Engineer: The target is a metalloendopeptidase from Anthoathecata. Its site comprises a largely hydrophobic N-terminal helix and an aromatic patch near the C-terminus, bordered by charged residues.

Target sequence: MRKLVLLLTIVASAITWKKEMENPNMYQGDIQLTPDEEERLKNKMSPFGSIKDKRWTNKIVPYMIDNTIDAGTRQAINDAIADYHTYTCLRFVPRKSEPNYIRFTKGAGCTSPVGMSGGVNVVSLGENCGDKGTALHEIGHSIGLYHEQSRPDRGKYIKIHYNNIDPKYGTAFAFDIANDIDSLGTEYDYRSAMHYSSEAFAKPGLQTITTVDPKNMKYIENFNQIIGFSVIDVQQIRKMYNCPGGPLPNNCIDKEKTQDCEYWKKTGLCNTNKPFMYFRCRKTCDVC

Starting minibinder, 63 residues in three helices: SNDDKIEIVSNLKKIIYGPEEEAEKYYRKALAVLAANLDDPILRPVYEELKKLDREFLAEKAQ

What happens on mutating the binder's asparagine 2 to methionine and isoleucine 16 to tyrosine?

Analyst: All structures and binding effects here are model predictions, with nothing measured. Both positions lie in helix 1: Asn2 hydrogen-bonds to the backbone of target Thr16, and Ile16 rests against target Leu4, Val5 and Leu8. The pair is predicted to impair binding, so the starting design remains the baseline. No reliable bound arrangement emerges. Tyrosine may be too bulky, but either mutation could be responsible.

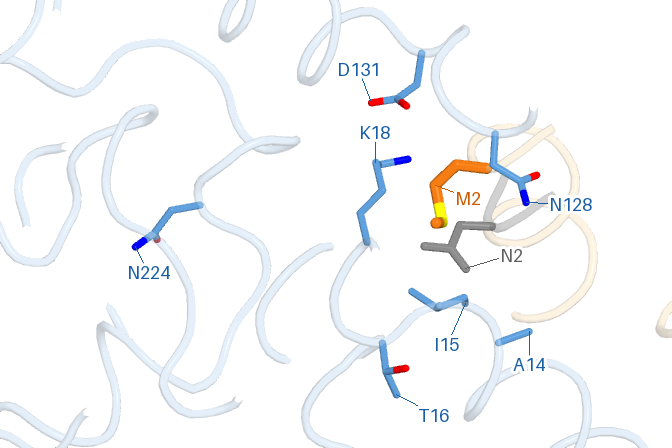
Asparagine 2 to methionine near target Ile15 and Thr16, with the old side chain gray, the new one orange and target residues blue. Each close-up shows one of several predicted models, with close polar atoms joined by dashes; only those that persist from model to model count as bonds in the text.

Engineer: What about lysine 13 to leucine?

Analyst: Lys13, in helix 1, lies against target Leu8, Trp264 and Phe276 and hydrogen-bonds to target Asn273. This mutation is predicted to improve binding greatly and joins the baseline. Leucine gives up the hydrogen bond, keeps the hydrophobic neighbors and adds target Leu269, which binder Tyr17 stops touching. It probably fills this greasy pocket without the cost of burying a charge.

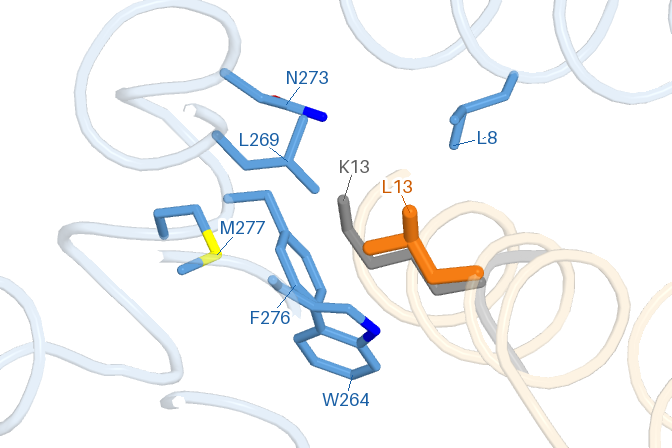
Lysine 13 to leucine among target Leu8, Trp264, Leu269, Asn273 and Phe276.

Engineer: And alanine 35 to lysine?

Analyst: Ala35, in helix 2, has no lasting contact with the target. Predicted binding is essentially unchanged, and the baseline stands. Lysine finds no partner on the target either, which may be why.

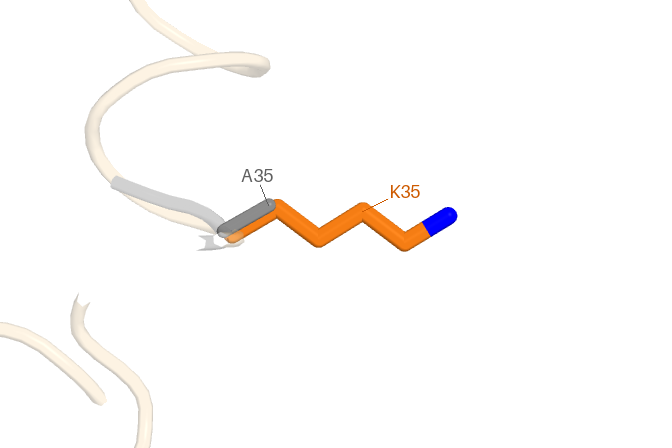
Alanine 35 to lysine, with no target residue close enough to show.

Engineer: Suppose we combine asparagine 2 to histidine, lysine 14 to glutamate, isoleucine 16 to methionine and leucine 53 to tyrosine.

Analyst: Asn2 bonds to target Thr16, while Lys14 forms a salt bridge with target Glu256 and touches Trp264. Ile16 covers target Met1, Leu4, Val5 and Leu8, and Leu53, in helix 3, meets target Lys3 and Leu4. Together the mutations are predicted to impair binding, and none is kept.

His2 now touches target Asp131 and Phe279, Met16 loses target Met1, and Tyr53 loses target Lys3, which pairs with binder Glu49. Several hydrogen bonds disappear. Glu14 gives up the salt bridge and sits near target Asp260, so repulsion is a plausible cause, though it is not isolated.

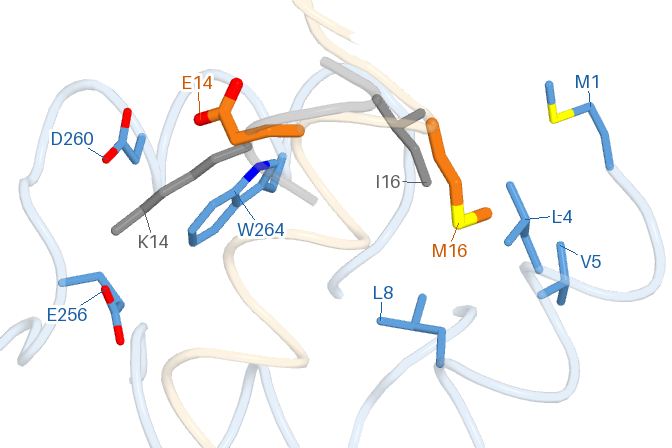
Isoleucine 16 to methionine and lysine 14 to glutamate, with target Leu4, Leu8, Glu256 and Asp260.

Engineer: How do serine 10 to valine and leucine 13 to valine fare?

Analyst: Ser10, in helix 1, hydrogen-bonds to target Glu256 and touches Phe276, and Leu13 occupies the hydrophobic pocket. The prediction is about level, so the baseline stays. Val10 keeps only target Phe276. Val13 falls short of target Leu269, but binder Tyr17 regains it and adds a backbone hydrogen bond with target Tyr263. Gains and losses along the helix may cancel.

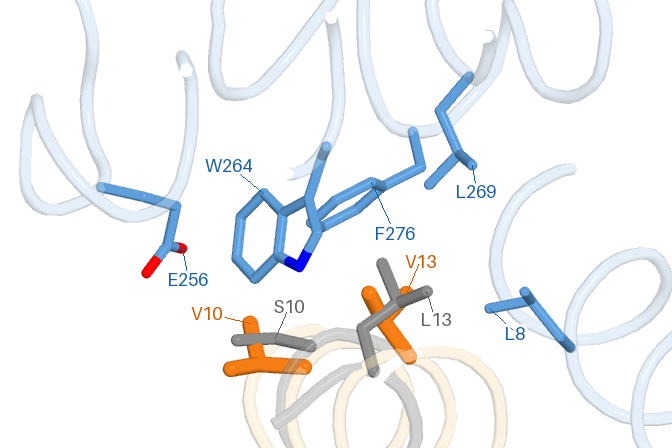
Leucine 13 to valine and serine 10 to valine, with target Leu8, Glu256, Trp264 and Phe276.

Engineer: What does aspartate 3 to glutamate do?

Analyst: Asp3, early in helix 1, sits near the similarly charged target Asp131. Modelled binding hardly moves, and aspartate stays. The longer glutamate touches that target residue, but presumably retains the repulsion.

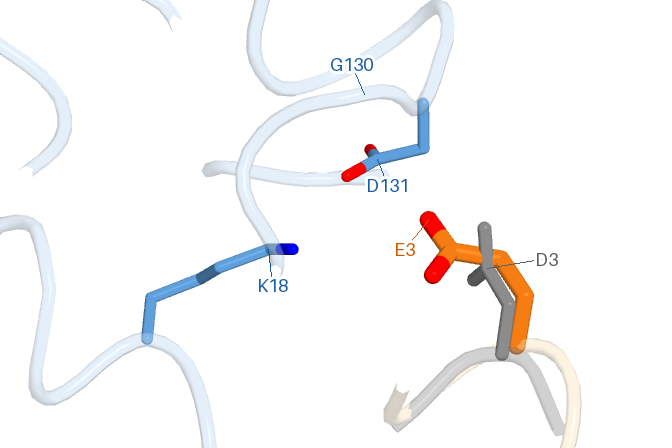
Aspartate 3 to glutamate beside target Lys18, Gly130 and Asp131.

Engineer: And leucine 12 to valine?

Analyst: Leu12, in helix 1, leans on target Leu7 and Leu8. Valine is predicted to impair binding and is dropped. It reaches only target Leu8, which binder Ile16 no longer touches. The side chain is probably too short, and its branching near the backbone also suits helices less well.

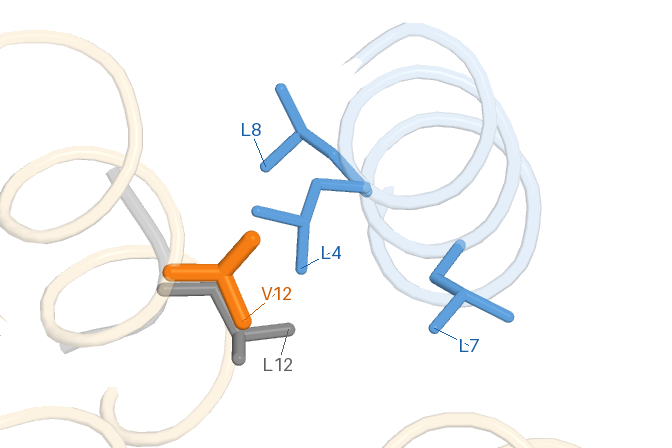
Leucine 12 to valine opposite target Leu4, Leu7 and Leu8.

Engineer: What about proline 19 to aspartate with alanine 36 to arginine?

Analyst: Neither Pro19, in the loop after helix 1, nor Ala36, in helix 2, steadily touches the target. This design is predicted to improve binding and becomes the baseline. The new residues make no steady contact either, so the interface does not explain the gain. An effect on the binder's own fold is possible, from either mutation or both.

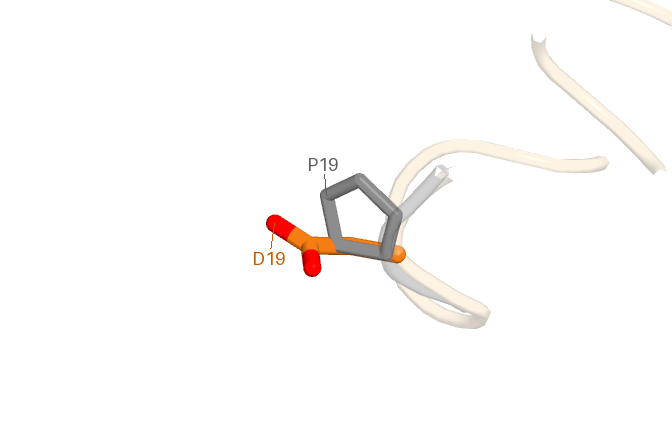
Proline 19 to aspartate, with no target residue near enough to appear.

Engineer: Take serine 1 to methionine, valine 9 to threonine, asparagine 11 to leucine and glutamate 24 to aspartate.

Analyst: Ser1, at the binder's tip, grazes target Asn128. Val9, in helix 1, nestles among target Leu8, Val11, Ala12 and Phe276, while Asn11 and Glu24 of the binder have no regular target partners. The set is predicted to impair binding, leaving the baseline alone.

Met1 settles against target Asn128 and binder Ile15 gains target Leu4, but Thr9 retains only target Phe276, and binder Lys5 loses its hydrogen bond to target Ala14. A hydroxyl in a hydrophobic seat is the likeliest cause, though the other mutations may contribute.

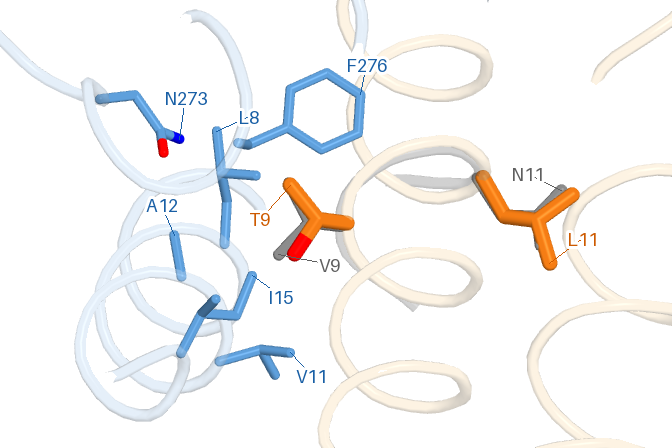
Valine 9 to threonine and asparagine 11 to leucine, with target Leu8, Val11, Ala12 and Phe276.

Engineer: How about lysine 25 to isoleucine and glutamate 48 to lysine?

Analyst: These positions, in helices 2 and 3, lack steady target contacts. No real change in binding is predicted, and neither mutation is kept. Both new residues stay off the interface. Elsewhere, binder Ile15 meets target Leu4 and binder Lys52 approaches the like-charged target Lys3, effects that may offset each other.

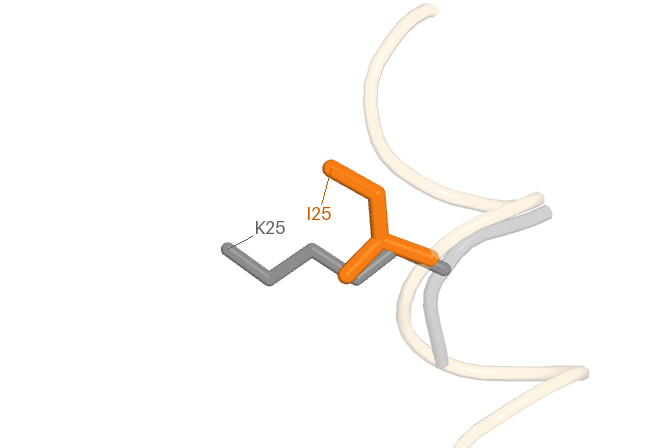
Lysine 25 to isoleucine, with no target residue within drawing range.

Engineer: And leucine 43 to alanine?

Analyst: Leu43, in helix 3, touches target Val11. The mutation is predicted to impair binding severely, so leucine stays. Alanine loses that contact and probably leaves a hydrophobic gap, perhaps also loosening the binder's own helices.

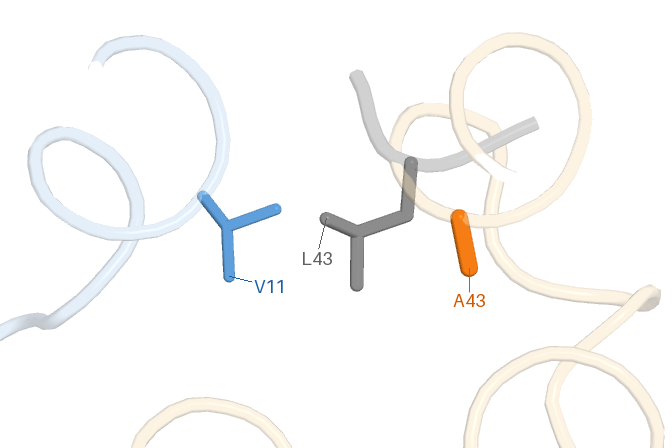
Leucine 43 to alanine beside target Val11.

Engineer: What follows from serine 1 to tyrosine and serine 10 to tyrosine?

Analyst: Ser1 brushes target Asn128, and Ser10 bonds to target Glu256 while touching Phe276. Predicted binding stays much the same, as does the baseline. Tyr1 rests on target Asn128, and Tyr10 spreads over target Glu256, Trp264 and Phe276 without the hydrogen bond. Binder Lys14 leaves target Trp264 and moves its salt bridge to target Asp260. The added surface may just repay what is displaced.

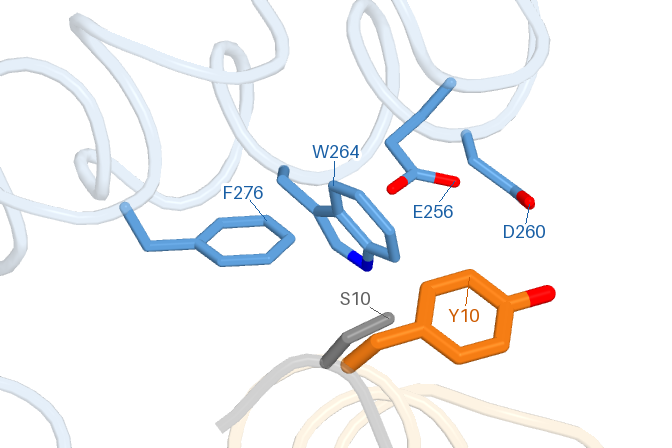
Serine 10 to tyrosine with target Glu256, Asp260, Trp264 and Phe276.

Engineer: What about leucine 12 to tyrosine?

Analyst: Leu12 still lies against target Leu7 and Leu8. Tyrosine is predicted to impair binding sharply and is discarded. The complex is too uncertain for its contacts to be read. Since valine also fares worse, this position probably needs something close to leucine's size and shape.

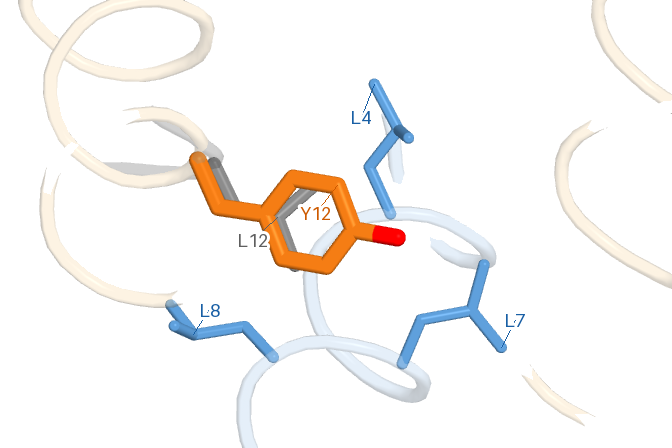
Leucine 12 to tyrosine with target Leu4, Leu7 and Leu8.

Engineer: And asparagine 11 to histidine, tyrosine 27 to phenylalanine, alanine 35 to lysine and aspartate 54 to phenylalanine?

Analyst: Of these, spread over all three helices, only Tyr27 in helix 2 steadily touches the target, at Leu4. The combination is predicted to improve binding and becomes the baseline. Phe27 keeps that contact, the others gain none, and binder Lys52 moves near target Lys3, none of which explains the result. Lys35 is neutral alone on an earlier baseline, hinting that the others matter more, but none can be singled out.

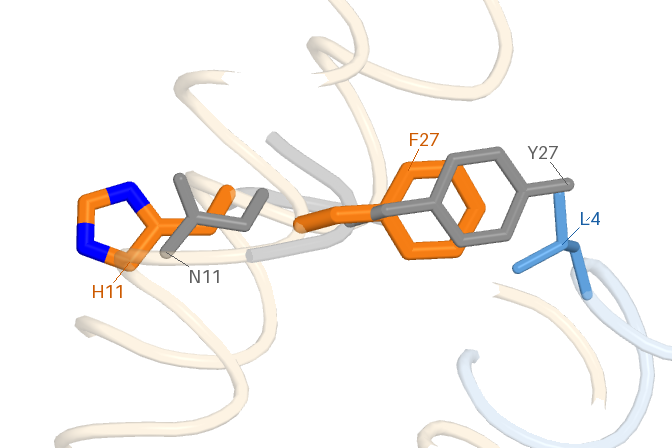
Tyrosine 27 to phenylalanine and asparagine 11 to histidine, with target Leu4.

Engineer: Which design is best overall?

Analyst: That one, which is predicted to bind far better than the start. It carries the new residues His11, Leu13, Asp19, Phe27, Lys35, Arg36 and Phe54.

Its sequence: SNDDKIEIVSHLLKIIYGDEEEAEKYFRKALAVLKRNLDDPILRPVYEELKKLFREFLAEKAQ

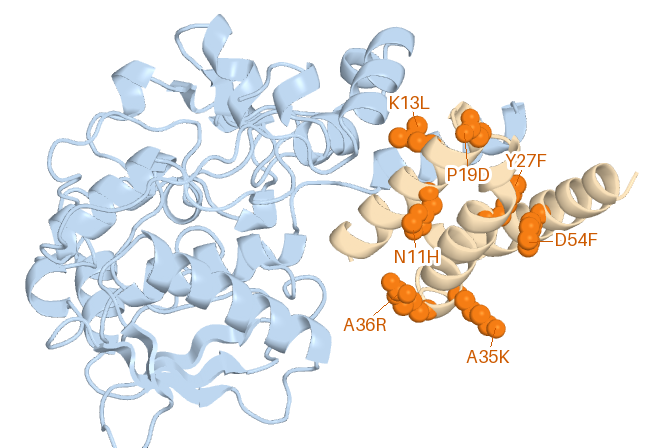
The whole final complex, with the target pale blue, the binder pale orange and side chains that differ from the start as orange spheres.

Engineer: So what does this target want from a binder?

Analyst: The predictions favor a closely fitted hydrophobic face on helix 1. Binder Val9 and Leu13 bridge the target's N-terminal helix and aromatic patch, with leucine in place of lysine at 13 giving the clearest gain. Binder Leu12 and Ile16 line that same target helix, and Leu43 supports it from helix 3. At the rim, binder Lys14 complements the target's acidic residues, while positions 1, 3 and 10 appear more tolerant. Mutations away from the interface can also help, for unclear reasons.

The predictions argue against shrinking Leu43 or replacing Leu12 with a smaller or an aromatic side chain. Less certainly, because these come with other mutations, they disfavor a polar residue at binder position 9, a negative charge at 14 and a bulky ring at 16.